# Shaping a Minibinder for an ESX-1 Secretion-Associated Protein

The target is an ESX-1 secretion-associated protein from Intrasporangiaceae.

Target sequence: MSFEVQREALEHDAKIWEATSGVLSTSSTSAAGLDLTTNALSVVSDFTGFTSTYSTIQDFVVGLLSDGSTATSTMAATLRDVKKQYEADEASAAARIGAEWSPVQ

Starting binder: MSEEEKLKKILKNRLEAADLAFFVLDFMVEQKPSLSEELKEEYFRKAKELRKKKREAIEGDLSPQERHKVLKEMYEFMKSWKEKVNSH

The predicted pose of the binder on its target:
């Protein structure tokens, strides 16, 4: 696989991870905004227990989505760093080949 | 919209958010090299069963109480496995 095709694949994958990070961040914010109303709670028989469990689960879900947003953003950055390393290796290889074919220096 | 229907909608949205949090945990489990293949297989098998329960709760138009029960089950599963991933 050529370096250009490898770089394009890495950038494509990085964009997918970055887009995933954005979705997870937005979903974390939306989940944090899902509040119960007093009237809605009237349909449950264990009001205090339901409210406490609901809040605990909400905090866990919000936190895990936020952690996922960070992890996927880090993955995107890592893939772009690998792309930069391929670009550096390609430049270094081209310079070495040029030096080998310059017999009168 | 009745208060029950409002609560069903809220719990549907919470189930969908939890399902997306499940995706994060899937990634953490898959990427953890110190977890045995047996543990990873157990995780994904059980995760698939819970996701089916979530789909059935929404598609079957289950009550707020039943949706909350499924949500709590998903939470306890994810909490337990997140602890396993972090301890390995």
């Amino acid at each position: 696989m050529s370096f250009e095709v490898q770089r394009e694949a890495l950038e494509h994958d990085a964009k997918i991870w970055e887009a995933t990070s954005g979705v997870l961040s937005t979903s974390s914010t939306s989940a944090a905004g899902l509040d119960l109303t007093t009237n809605a709670l009237s349909v449950v028989s264990d009001f205090t227990g339901f409210t406490s469990t609901y809040s605990t689960i909400q905090d866990f879900v919000v936190g895990l989505l936020s952690d996922g947003s960070t992890a996927t953003s880090t993955m995107a950055a890592t893939l772009r760093d690998v792309k930069k390393q391929y670009e550096a290796d390609e430049a270094s290889a081209a310079a070495r080949i040029g030096a080998e074919w310059s017999p009168v220096q | 919209m009745s208060e029950e229907e409002k609560l069903k909608k809220i719990l549907k949205n919470r189930l969908e958010a939890a399902d997306l949090a499940f995706f994060v945990l899937d990634f953490m489990v898959e990427q953890k090299p110190s977890l045995s293949e047996e543990l990873k297989e157990e995780y994904f098998r059980k995760a698939k069963e819970l996701r089916k329960k979530k789909r059935e709760a929404i598609e079957g138009d289950l009550s707020p109480q039943e949706r909350h029960k499924v949500l709590k089950e998903m939470y306890e599963f994810m909490k337990s496995w997140k602890e396993k991933v972090n301890s390995h």

All structures and binding effects described here come from computation, and none has been measured.

## Along the first and third helices

Would you expect E4Q and L11F in the binder's first helix, with K72N in its third, to loosen its hold on the target?

Result: No, the predicted hold is about the same. F11 gains contact with the target's F50, but Q4 lets go of target V43, and the shorter N72 only grazes target T53 and I57. Gains and losses may cancel, and the starting design stays.

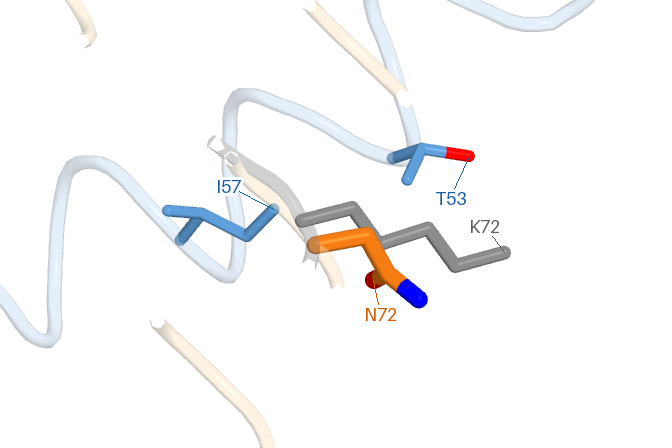
K72N beside target T53 and I57, with the old side chain gray, the new one orange and target residues blue. The close-ups each come from a single predicted structure, whose polar contacts are dashed; the text follows the consensus of the predictions, so the two can differ.

True or false: E4D, L20Q and A21F, all in the first helix, would favor binding.

Result: False; predicted binding is worse, and the mutations are dropped. Originally, binder E4 rests against target V43, while L20 and A21 share a patch of target leucines: L24, L64 and L65. The mutant cannot be placed reliably, so a polar or bulky misfit on that patch is only a guess.

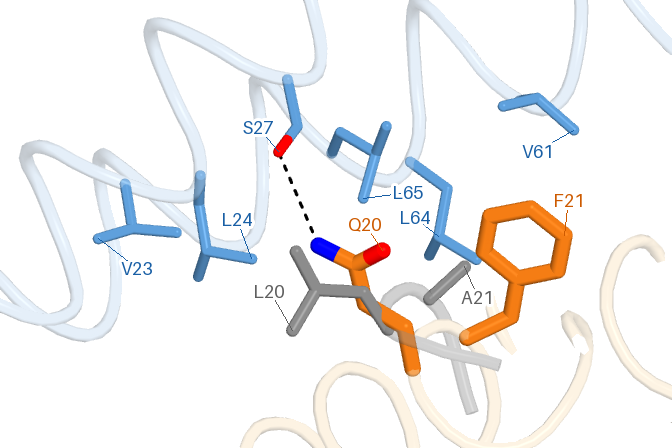
A21F and L20Q near target L24, V61, L64 and L65.

Would the binder bind better or worse after K9E and N13K in the first helix?

Result: Better, by prediction, making this the best design so far. Position 9 has no stable target contact before or after, and K13 lies against target L34 as N13 did. These contacts neither explain the gain nor show which mutation supplies it.

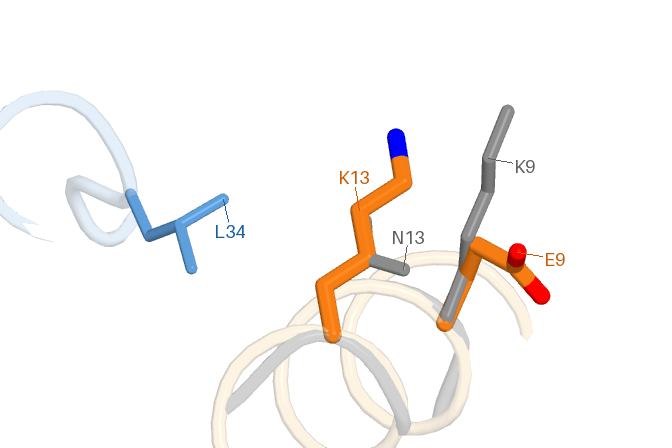
N13K and K9E, with target L34.

Should L20K in the first helix and L71A in the third loosen the hold?

Result: No, the modelled hold is similar, and neither is kept. In the best design so far, L20 only brushes target L24, S27 and L65, and lysine does likewise. A71 gives up most of leucine's contact with target I57, which suggests some tolerance there.

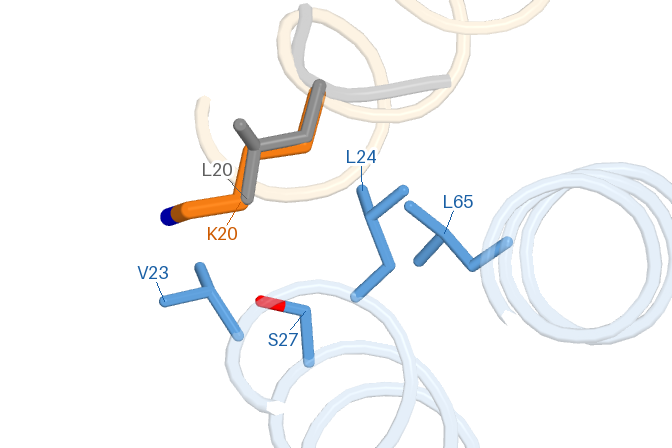
L20K near target V23, L24, S27 and L65.

## Around the target's F60, W17 and Y54

True or false: Y75L and K79I in the third helix would improve binding over the best design so far.

Result: False; computed binding is far worse, and both are discarded. Binder Y75 spans target T56, I57 and F60, whereas leucine misses T56. Position 79 meets target F60 either way. Losing tyrosine's broad ring is a plausible cause, though this step does not isolate it.

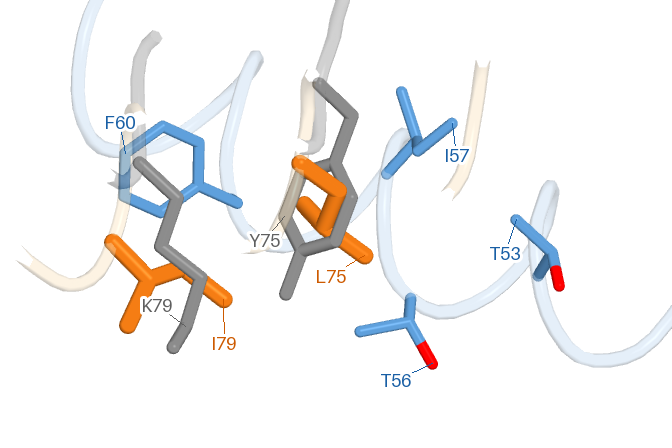
Y75L and K79I beside target T56, I57 and F60.

Does F27L, in the first helix, make for better or worse binding?

Result: Better in the prediction, and L27 is carried forward. Phenylalanine touches target W17 and M75, while leucine keeps only W17. Elsewhere, binder F23 gains target T20 and binder L7 loses target F50. A smaller hydrophobic side chain may fit more comfortably beside the tryptophan.

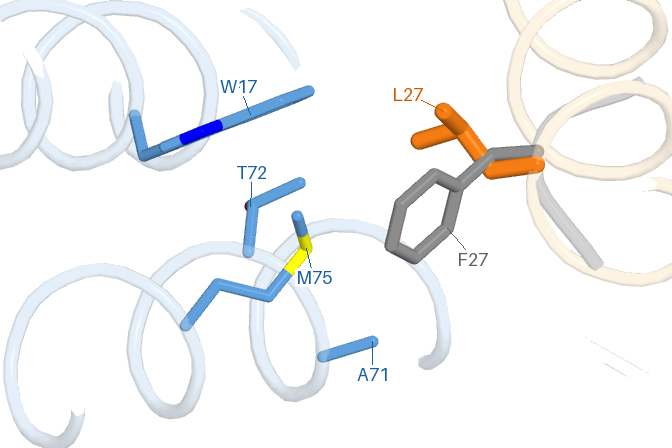
F27L near target W17, A71, T72 and M75.

Would you expect R14Y in the first helix and M78V in the third to weaken the grip?

Result: Yes, the predicted grip is far weaker, so neither stays. Binder R14 lies against target L34, Y54 and Q58, hydrogen bonding to both the backbone and side chain of Y54. Tyrosine leaves that residue and touches target A31 instead. Position 78 still meets target F60, although valine is less suited to helices than methionine. Either mutation could be responsible.

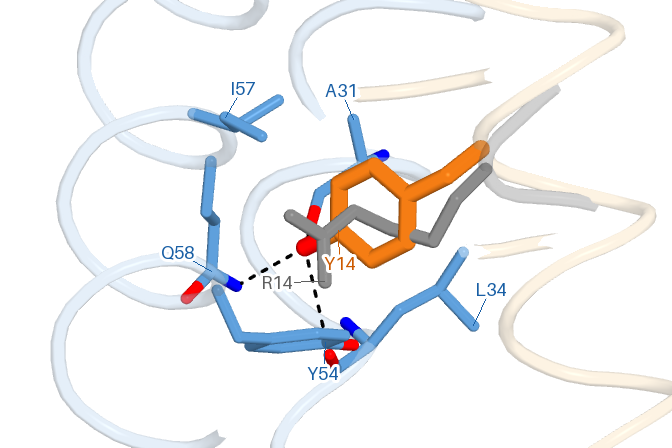
R14Y among target A31, L34, Y54 and Q58.

## The length of the first helix and its neighbors

True or false: V24A and L27R in the first helix would favor binding.

Result: False; they are predicted to disfavor it greatly and are set aside. Binder V24 reaches target L24, L64 and G68, while alanine reaches target L24 and L65. R27 keeps target W17 and adds T20 and T72, so extra contacts are no guarantee of improvement. Thinner packing at 24 or a charge at 27 may be the cost.

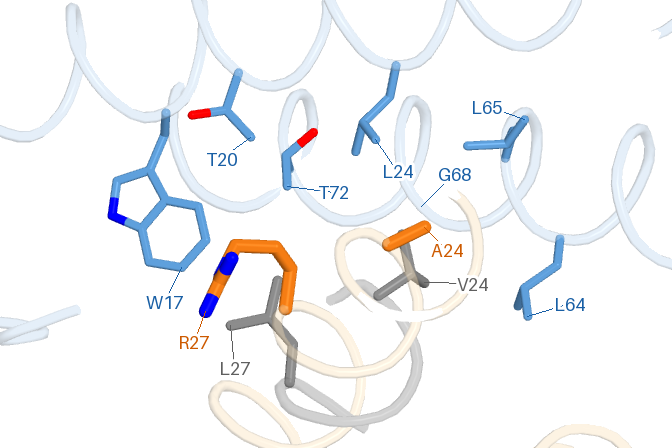
V24A and L27R with target W17, T20, L24, L64 and G68.

Would binding be better or worse with E3L, L20F and L27A along the same helix?

Result: Far worse, as modelled, and none is retained. L3 cannot make glutamate's hydrogen bond to the backbone of target A40, F20 merely skims the surface, and A27 loses target W17. Position 27 may now be too small, but the other mutations could share the blame.

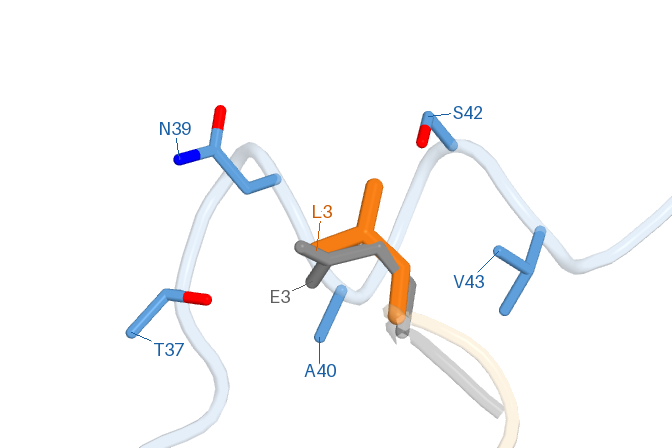
E3L near target N39, A40 and V43.

Does M28R alone, in the first helix, loosen the hold?

Result: No, the computed hold is essentially unchanged, and the best design so far keeps methionine. M28 grazes target L64, while arginine forms a salt bridge with target D67. The attraction may only repay the cost of drawing both charges out of water.

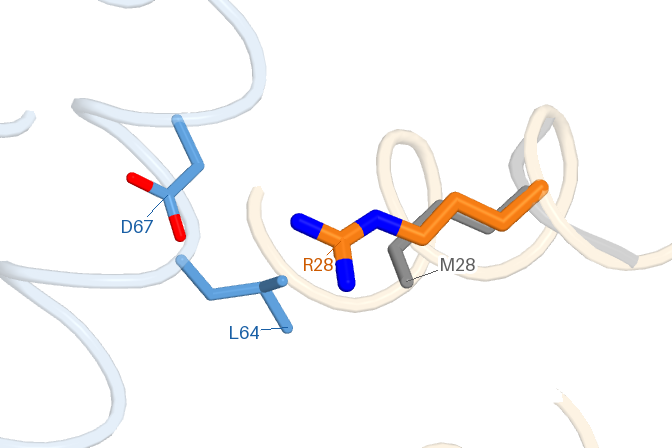
M28R beside target L64 and D67.

True or false: V24A and Q31E in the first helix, with H68I in the third, would strengthen binding.

Result: False; binding is expected to weaken, and all three are dropped. A24 again loses target L64 and G68, although E31 settles against target W17 and M75. I68 keeps target F50 but trades T53 and Y54 for F47. V24A appears in a second setback, which hints that valine's bulk matters without proving it.

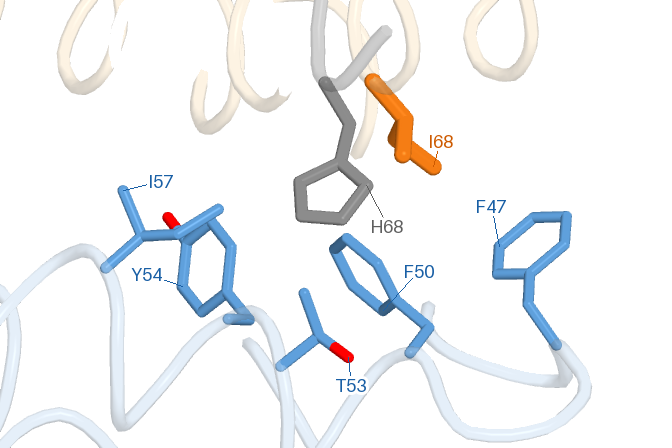
H68I among target F47, F50, T53 and Y54.

Would the binder fare better or worse with A17L and A21M in the first helix and Y75L in the third?

Result: Predicted binding is far worse, so nothing carries forward. L17 makes only glancing contact, as alanine did. M21 adds target F60 and V61, while L75 again misses target T56. Binder K13 and R14 both lose target L34. Larger side chains may wedge the helices apart, though Y75L is also a suspect.

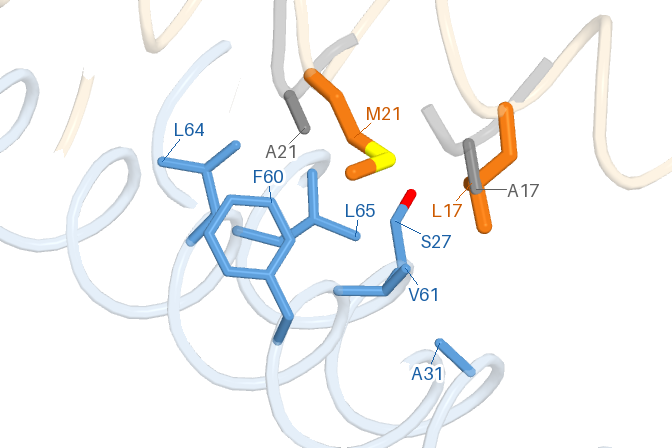
A21M and A17L near target S27, F60, V61, L64 and L65.

Would you expect a looser hold from E3L, I10M and A21R in the first helix?

Result: Yes, far looser in the model, and the set is rejected. L3 loses target N39 and the hydrogen bond to A40, and position 10 remains marginal. R21 keeps target L64 but exchanges L65 for V61. The binder shifts, shedding contacts with target L34 and Y54. A long, charged side chain may fit poorly where alanine sits against leucines.

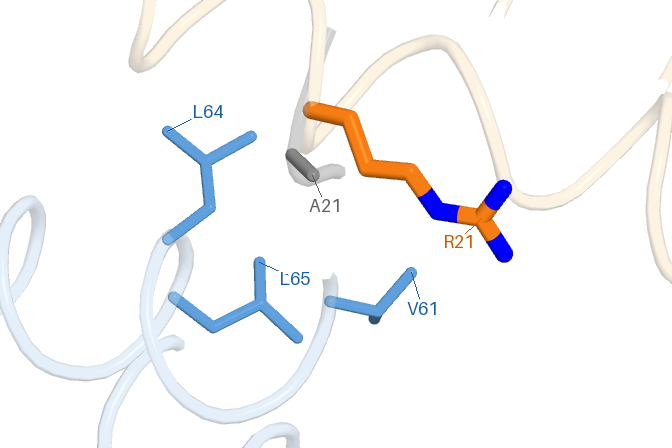
A21R beside target V61, L64 and L65.

True or false: E3D, K13E and F23H, again in the first helix, would favor binding.

Result: False; the prediction is weaker binding, and none is adopted. The shorter D3 hydrogen bonds to target S42 instead of the A40 backbone. E13 still touches target L34 despite its reversed charge, and H23 loses phenylalanine's contact with target T20. The effects cannot be separated here.

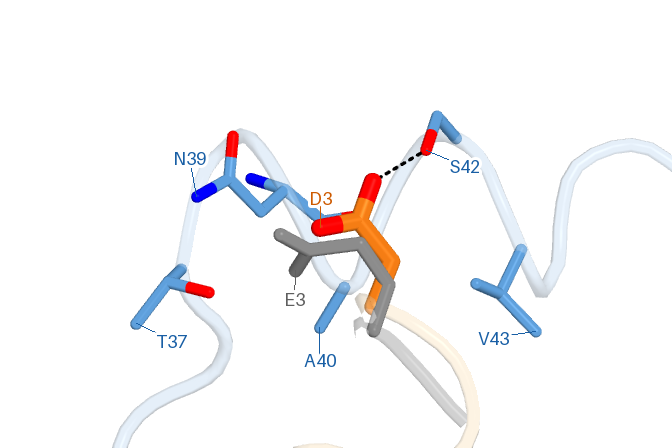
E3D near target N39, A40 and S42.

Is binding better or worse after E16D in the first helix?

Result: Neither; it is predicted to be similar, and E16 stays. Neither side chain has a lasting target contact, and the charge is preserved, so the interface probably notices little.

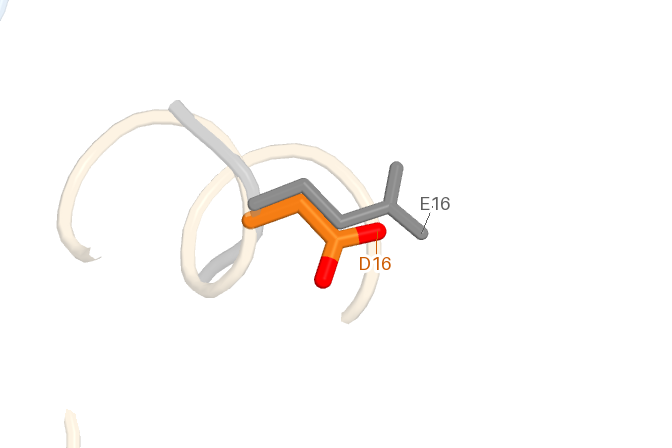
E16D, with no target residue close enough to be drawn.

## Across the target's Y54, F60 and D67

Would R14L and M28R in the first helix, with N86D in the third, loosen the hold?

Result: No, they tighten the predicted hold, and all three join the best design so far. L14 gives up arginine's hydrogen bonds but keeps target L34, Y54 and Q58 and adds V61. Binder L7 and L11 gain target F50, and binder I10 gains target Y54. R28 pairs with target D67, while position 86 still has no stable contact.

Since M28R alone makes little difference, R14L is the likeliest contributor, though it is not isolated. Leucine may suit this largely hydrophobic patch because it maintains the contact with target Y54 that R14Y loses.

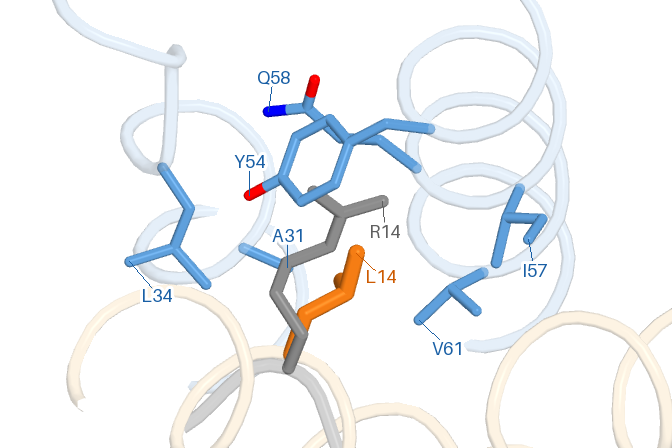
R14L among target L34, Y54, Q58 and V61.

True or false: F23Q in the first helix and K79R in the third would favor binding.

Result: False; computed binding is about the same, and neither is kept. Q23 loses target T20, suggesting that this contact is dispensable. R79 leans on target F60 as lysine does, probably through the nonpolar stem both possess.

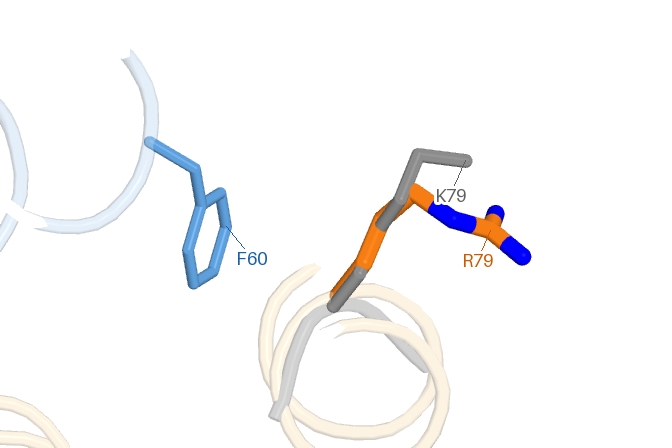
K79R beside target F60.

## The whole interface

The best design overall carries K9E, N13K, R14L, F27L, M28R and N86D. It is predicted to bind far better than the start, with a confidently modelled interface.

Final binder: MSEEEKLKEILKKLLEAADLAFFVLDLRVEQKPSLSEELKEEYFRKAKELRKKKREAIEGDLSPQERHKVLKEMYEFMKSWKEKVDSH

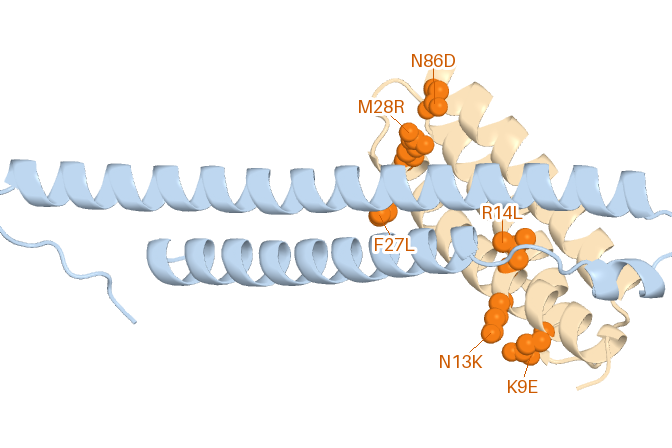
The final complex, with the target pale blue, the binder pale orange and side chains that differ from the start as orange spheres.

What does this target want? The predictions favor hydrophobic side chains of modest size along the binder's first helix. Leucines at 7, 11 and 14 cover the region around target V43, F50, Y54 and V61, while binder A21 and V24 fit against the target's leucine patch. At 27, leucine beats phenylalanine beside target W17, the only gain traced to a single mutation.

On the third helix, the favored designs keep an aromatic Y75 across target T56, I57 and F60, long side chains at 78, 79 and 82 around that same phenylalanine, and H68 against target F50 and T53. Among the binder's charged residues, the predictions favor E9 and K13 as a pair and support keeping E3 near target N39. The salt bridge from R28 offers little by itself.

The predictions argue against enlarging binder position 21, shrinking 24, placing tyrosine at 14, putting alanine or arginine at 27, and replacing Y75 with leucine. Each of these warnings comes from mutations made in combination, so each remains an inference.